Scientist: How does a nanobody grip a helical surface that mixes exposed hydrophobic side chains with charged ones? Our target is a MarR family transcriptional regulator from a Caulobacteraceae bacterium.

The target sequence is: MERGNKEREDIMTKQKAIALSILETLTESKTGGMPAGHMFAALMSFCGHMEFNSILSALERGGLVQVSNHYVTPTDKARALFVKEAAQ

The starting nanobody is: EVQLVESGGGQVETGGSLRLSCQASGSNFRRYTIAWFRQRPGKEREFVATITGRLGITTYGSSVKGRFTISRDNAKSTVYLQMNSLKPEDTAVYYCYAFYAASHSWGQGTQVTVSS

The two are predicted to dock like this:
């Protein structure tokens, strides 16, 4: 029981890190998005394809990304979360 | 195309501390999310900690939360893992991993051995 809870917490923590990294990548893209497969290639050491798609689905349900024809774009809500670090 | 070199591993007694460094070379270090993984003897690589590039948001595995602290120094292109209250089960090869967009890289690993 206790071991199952720790594993679940570790999975959720990892998924949060992946989601944040996806959003950081998308909000810095010059083309306004990128193919989902390109993001997965960078993340496949962390998670399987089903877990990656689940994370994208959660981001889309949260209004943070839009997914169309395997292309992922950030929404204005996502951009608002990431204030420019270098306003300079 | 980032290249990573870990250092700071070694042998320490239970209850001791070590600080690992992950030095990056290449462009765009500040954009990379850096993670530490470890591989204990006979086990698969497991997640330890991450720090995101832009916001510096940290996350930790449950077995290390409260004992390990990840931090970054963008001026030195370096990420640190401060490991306190070390236990024998923390014995592992520790790897840093960097990713941003489609780019990713692993370091070569550094051995940490915690003796009783």
């Amino acid at each position: 029981m206790e071991r199952g809870n720790k594993e679940r917490e570790d999975i959720m923590t990892k998924q949060k890190a992946i989601a944040l990294s996806i959003l950081e990548t998308l909000t810095e893209s010059k083309t306004g998005g990128m193919p989902a497969g390109h993001m997965f290639a960078a993340l496949m050491s962390f998670c399987g394809h089903m877990e990656f798609n689940s994370i994208l689905s959660a981001l889309e349900r949260g209004g943070l990304v839009q997914v169309s024809n395997h292309y992922v774009t950030p929404t204005d809500k996502a951009r608002a979360l990431f204030v420019k670090e270098a306003a300079q | 195309e980032v290249q990573l070199v870990e250092s700071g591993g070694g042998q320490v007694e239970t209850g001791g501390s070590l600080r690992l460094s992950c030095q990056a070379s290449g462009s765009n270090f500040r954009r990379y999310t850096i993670a530490w993984f470890r591989q204990r003897p006979g086990k698969e690589r497991e997640f330890v900690a991450t720090i995101t590039g832009r916001l510096g948001i940290t996350t930790y595995g449950s077995s290390v939360k409260g004992r390990f602290t990840i931090s970054r120094d963008n001026a030195k292109s370096t990420v640190y893992l401060q490991m306190n209250s070390l236990k024998p089960e923390d014995t592992a090869v520790y790897y840093c991993y960097a990713f941003y967009a489609a780019s990713h890289s692993w370091g070569q690993g550094t051995q940490v051995t915690v003796s009783s």

Colleague: It has to cover the greasy parts while finding partners for any polar groups it buries. All structures and outcomes here are computed, and none is measured. Numbering runs sequentially along each chain, without an antibody scheme.

Scientist: The starting design is our reference until something beats it. What comes of the binder replacements R30->S, R31->L, T33->S and A101->G?

Colleague: The predicted effect is neutral, so the reference stays. Binder position 31 loses its salt bridge to target E28, and 33 its hydrogen bond to target S21, while the G101 backbone gains one to target T25. Position 30 hardly reaches the target either way. Losses and gain may cancel.

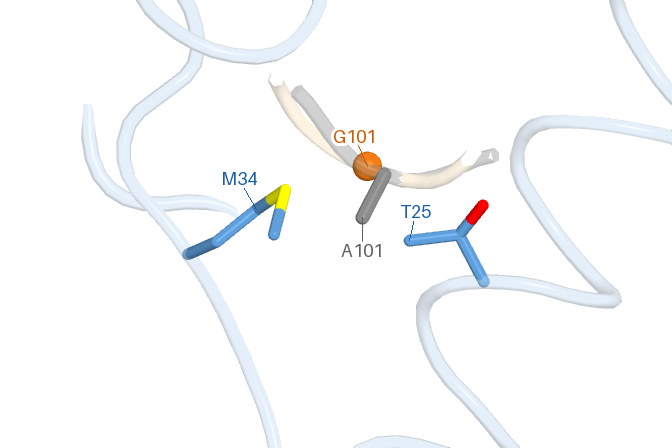
A101->G beside target T25 and M34, with the old side chain gray, the new one orange and target residues blue. In every panel, a dashed line is a polar contact in that particular model; the text follows the consensus of the predictions, so the two can differ.

Scientist: What about A35->M, T52->K, G53->Y and L55->F?

Colleague: That set underperforms in silico, with no reliable docked structure. In the reference, binder T52 and the backbones of G53 and L55 all hydrogen-bond to target E24, while A35 rests against target F46. Four larger residues may crowd these close contacts.

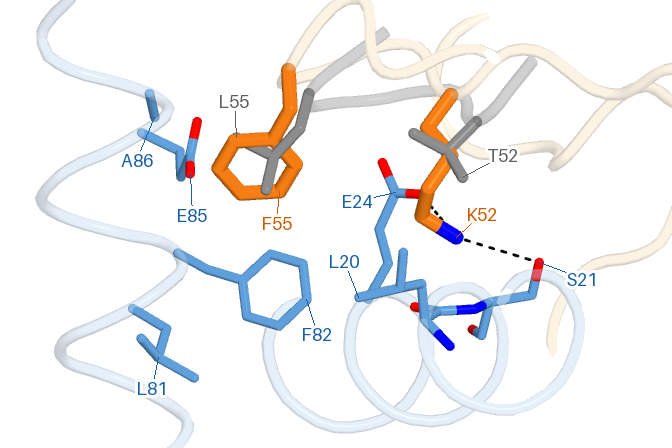
L55->F and T52->K near target L20, E24 and F82.

Scientist: And A35->S, T52->N, T59->S and Y100->N?

Colleague: Predicted binding is about unchanged, though the placement is uncertain, and we keep the reference. Asparagine at binder 52 could in principle still donate a hydrogen bond to target E24, and the old Y100 only grazes target T25 and E28. The new contacts are unknown.

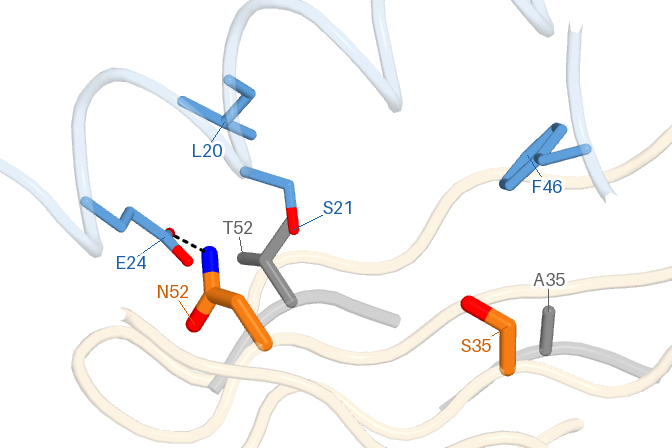
T52->N and A35->S with target S21, E24 and F46.

Scientist: Suppose we take T52->S, L55->P, T59->N and F99->V.

Colleague: Together they are predicted to weaken binding, and no trustworthy pose emerges. Proline lacks the backbone NH that binder L55 can offer target E24. Valine is also much smaller than binder F99, which lies against target S21, L43 and F46. Either loss could matter.

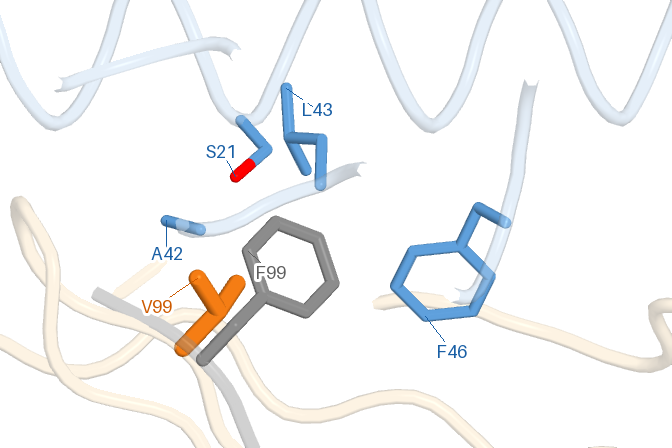
F99->V facing target S21, A42, L43 and F46.

Scientist: How does the trial with I34->M, I57->Y, Y100->R and A101->G fare?

Colleague: It outperforms the reference in silico and replaces it, carrying all four forward. Binder I57 touches target L20, whereas the broader tyrosine covers target K16 and A17 too. Binder R100 turns a glancing contact into a salt bridge with target E28, and the G101 backbone bonds to target T25. Binder 34 has no lasting contact in either form. The gain belongs to the group.

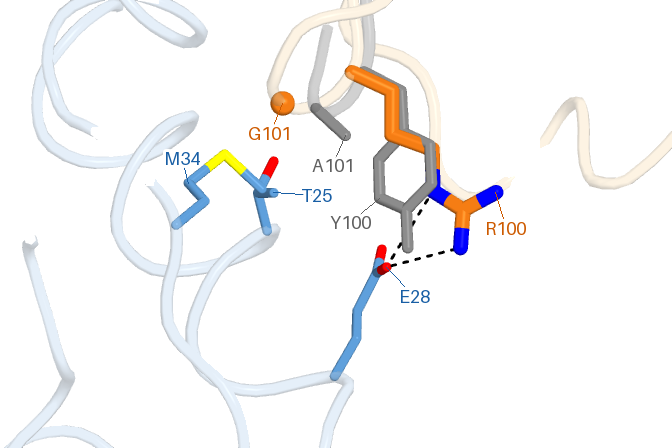
A101->G and Y100->R near target T25, E28 and M34.

Scientist: From there, what do A35->M, R54->T, T59->I and Y97->K do?

Colleague: They are predicted to destabilize the complex, and its geometry is unresolved. Binder R54 hydrogen-bonds to target E24 and T27 and leans on F82, a span threonine is unlikely to cover. Binder Y97 bonds to the backbone of target A42 and packs against S45 and F46, where a lysine charge may be unwelcome.

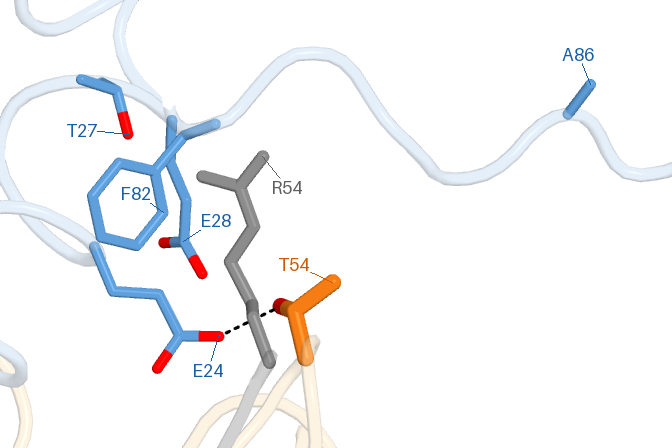
R54->T beside target E24, T27, E28 and F82.

Scientist: What follows from R31->L, T33->S, F99->G and H104->K?

Colleague: The predicted effect is strongly negative, with no dependable pose. Glycine removes the binder ring that covers target S21, A42, L43 and F46, and lysine replaces the histidine lying on target A42. I suspect lost packing, since the first two replacements also appear in the neutral first trial.

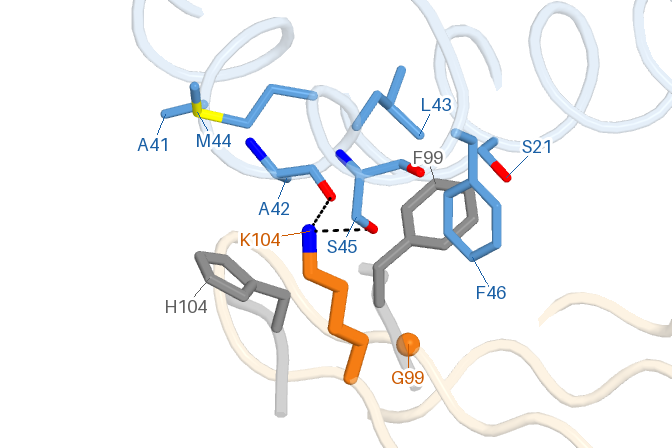
H104->K and F99->G near target A42, L43 and F46.

Scientist: And R31->L, L55->F, F99->Y and G101->S?

Colleague: This combination underperforms in silico, and the model cannot place it securely. It enlarges binder residues at three close contacts: 55 by target F82, 99 by target L43 and F46, and 101 by target T25. Crowding is possible, but no single replacement can be blamed.

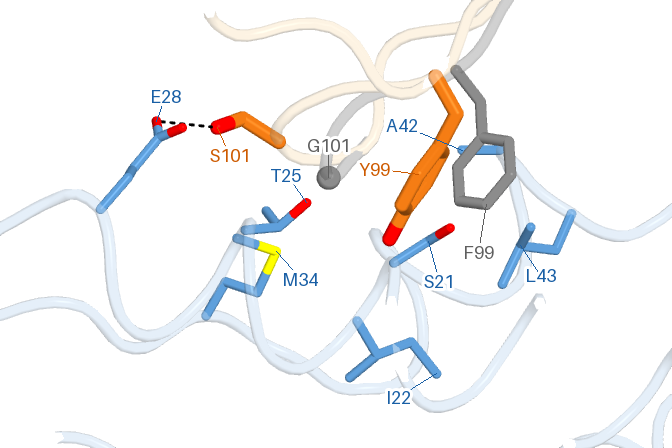
F99->Y and G101->S with target S21, T25, A42 and L43.

Scientist: Consider A35->S, T52->V, Y57->S and T59->V.

Colleague: Binding is predicted to weaken, with the new arrangement in doubt. Valine resembles binder T52 in shape but has no hydroxyl for target E24. Serine at binder 57 gives up the ring spread across target K16, A17 and L20. Both are plausible costs.

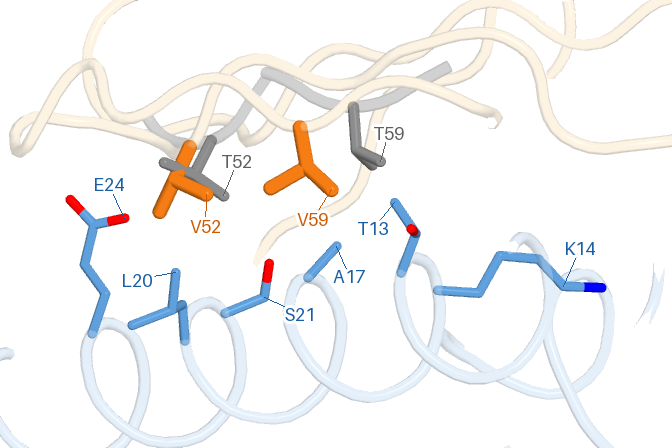
T52->V and T59->V near target T13, A17 and E24.

Scientist: What does T59->V do alone?

Colleague: In silico it performs about like the reference, so it is not kept. Valine retains the contact with target T13 and adds K14. Elsewhere, binder T50 gains packing on target F46, T33 loses packing on target S21, and S62 loses its bonds to target D10. The hydroxyl at 59 seems dispensable.

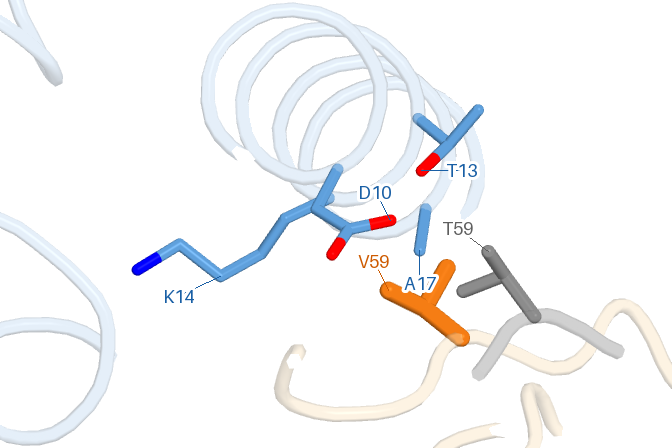
T59->V beside target D10, T13, K14 and A17.

Scientist: And S103->D by itself?

Colleague: It is predicted to stabilize the complex and joins the reference. Binder S103 only brushes target A42, and aspartate makes no steady contact, so local contacts do not explain the gain. Farther away, binder K65 forms a salt bridge with target D10, and the other shifts largely repeat those of the previous trial. The effect may be indirect.

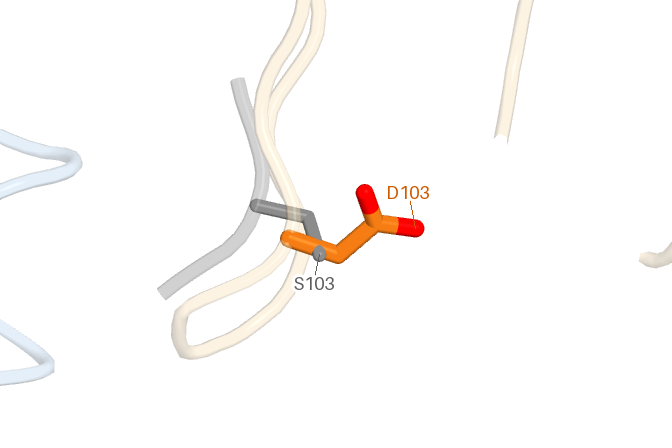
S103->D, with no target residue near enough to be drawn.

Scientist: Where do T33->S, F99->Y, A102->S and H104->F take us?

Colleague: They are predicted to strengthen binding greatly, and all four enter the reference. Binder F104 covers target A41 as well as A42, and a nonpolar ring suits those small methyl side chains. Binder Y99 still packs against target S21, L43 and F46, though no longer A42. Binder S102 stays on target H38, while S33 loses the hydrogen bond to target S21. Wider coverage by F104 may help, but it is not isolated.

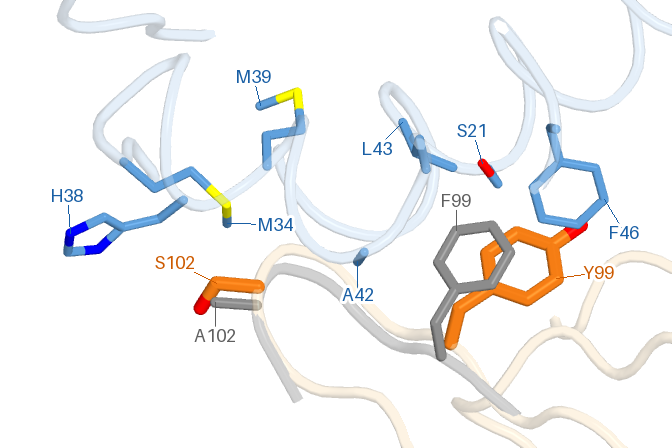
F99->Y and A102->S near target S21, H38, L43 and F46.

Scientist: What happens with S33->T, R100->Y, G101->A and S102->A?

Colleague: The design underperforms by a wide margin in silico and has no convincing pose. All four restore starting residues. Binder 100 loses the charge that pairs with target E28, and 101 regains a methyl where the glycine backbone bonds to target T25. Either could disturb CDR3.

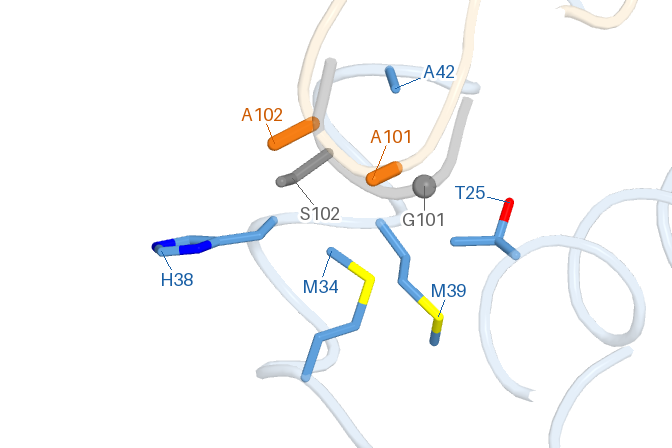
G101->A and S102->A beside target T25, M34 and H38.

Scientist: How about Y99->P, G101->A, D103->S and F104->K?

Colleague: A large destabilization is predicted, again without a settled structure. The binder loses the rings covering target L43 and F46 on one side and A41 and A42 on the other. Proline and the loss of glycine also restrict the backbone, which may reshape the loop.

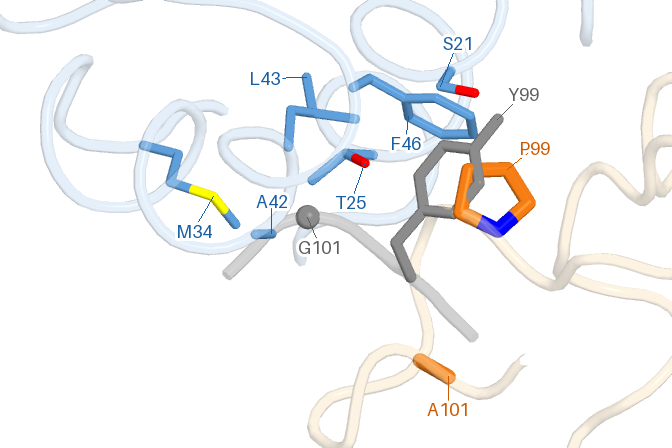
Y99->P and G101->A near target T25, L43 and F46.

Scientist: What is the effect of R31->Y?

Colleague: Essentially none is predicted, and R31 stays. By now binder 31 only skims target E28, whether it is arginine or tyrosine. Its charge appears to matter little, perhaps because binder R100 already pairs with that glutamate.

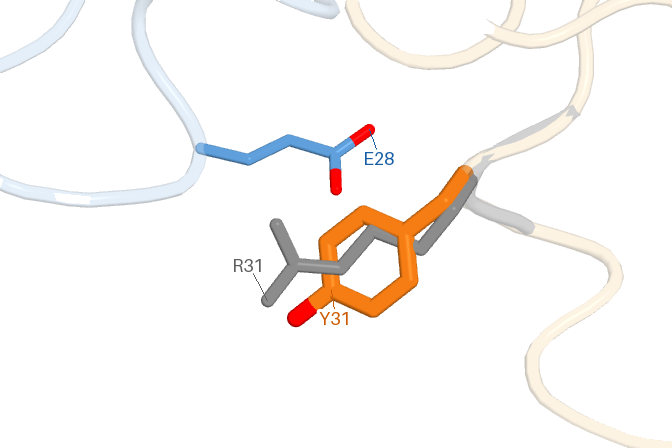
R31->Y beside target E28.

Scientist: And N28->G, Y99->F, S102->A and D103->S?

Colleague: The predicted effect is negative. Binder 99 and 102 keep the same target partners, 103 remains marginal, and 28 stays off the interface, so the contacts offer no explanation. Undoing S103->D may contribute, since that replacement helps on its own.

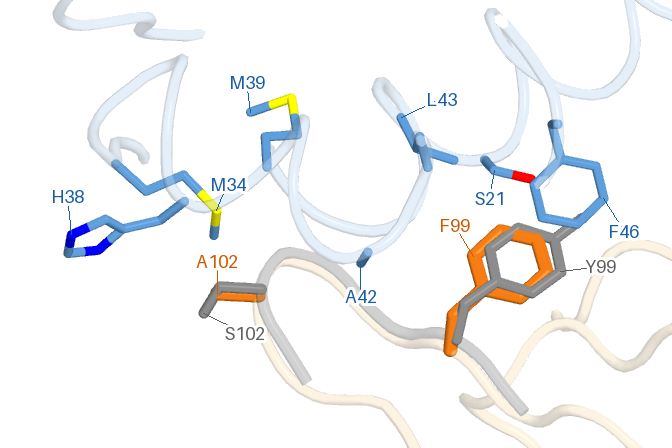
Y99->F and S102->A with target S21, H38, L43 and F46.

Scientist: What does T50->N give?

Colleague: Binding is predicted to weaken sharply, although both binder residues pack against target F46. My inference is that threonine's methyl suits the aromatic ring, whereas asparagine buries a polar amide there without a partner.

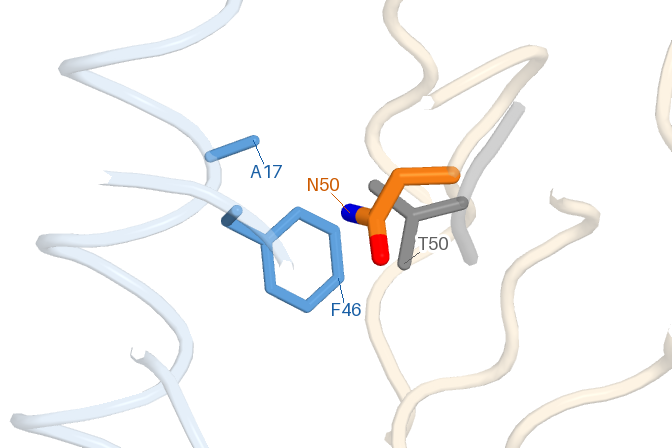
T50->N near target A17 and F46.

Scientist: What about G101->S alone?

Colleague: It underperforms heavily in silico. Serine keeps the backbone bond to target T25, adds a side-chain bond to it and packs against T25 and M39. However, binder S102 loses target H38 and F104 loses target A41, while Y97 picks up target S45. A side chain here may displace the loop, costing more than the added contacts return.

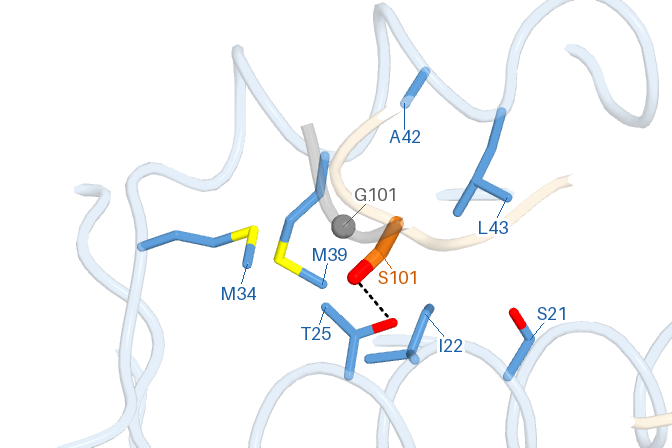
G101->S among target T25, M34 and M39.

Scientist: And R100->L?

Colleague: The predicted effect is large and negative. The salt bridge to target E28 disappears, leucine scarcely reaches target T25, and binder R54 loses its bond to the backbone of target E24. This single replacement suggests that the long, positive side chain is important here.

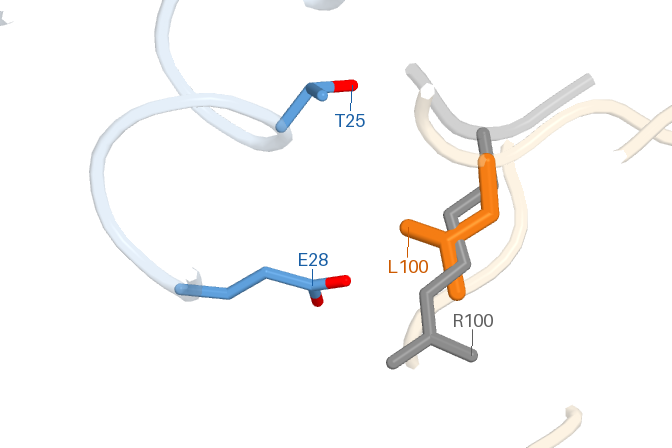
R100->L beside target T25 and E28.

Scientist: Which design comes out best overall?

Colleague: The one formed by adding T33->S, F99->Y, A102->S and H104->F, which also carries I34->M, I57->Y, Y100->R, A101->G and S103->D. It far outperforms the start in silico, and its interface is modelled with confidence.

Its sequence is: EVQLVESGGGQVETGGSLRLSCQASGSNFRRYSMAWFRQRPGKEREFVATITGRLGYTTYGSSVKGRFTISRDNAKSTVYLQMNSLKPEDTAVYYCYAYRGSDFSWGQGTQVTVSS

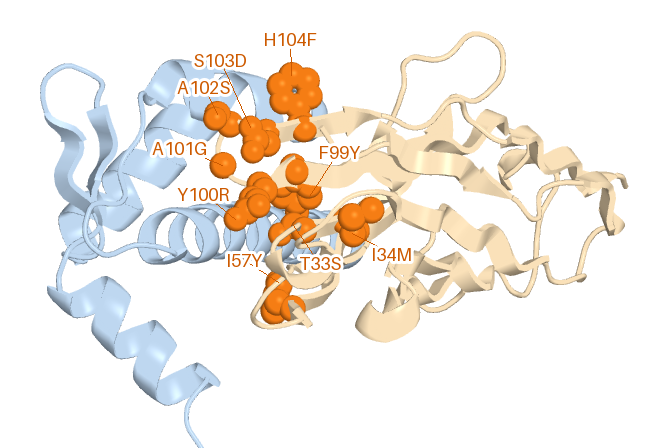
The final complex, with the target pale blue, the binder pale orange and side chains that differ from the start as orange spheres.

Scientist: So what does this target want from a binder?

Colleague: The predictions favor nonpolar cover for its hydrophobic patch. Binder A35, F37, F47, T50, Y97 and Y99 surround target F46, with F104 on target A41 and A42 and Y57 across target K16, A17 and L20. They also favor partners for its acids: binder T52 and the backbone of 53 to 55 for target E24, R100 for target E28, and K65 for target D10.

Single replacements give the firmest support to binder T50, R100, G101 and, less explicably, D103, while 31 and 59 tolerate the changes tried alone. The case for the aromatic rings and the bonds to target E24 rests on grouped replacements. The predictions argue against an amide at binder 50, losing the charge at 100, shrinking the ring at 99, or adding a side chain at 101, even one that makes more contacts.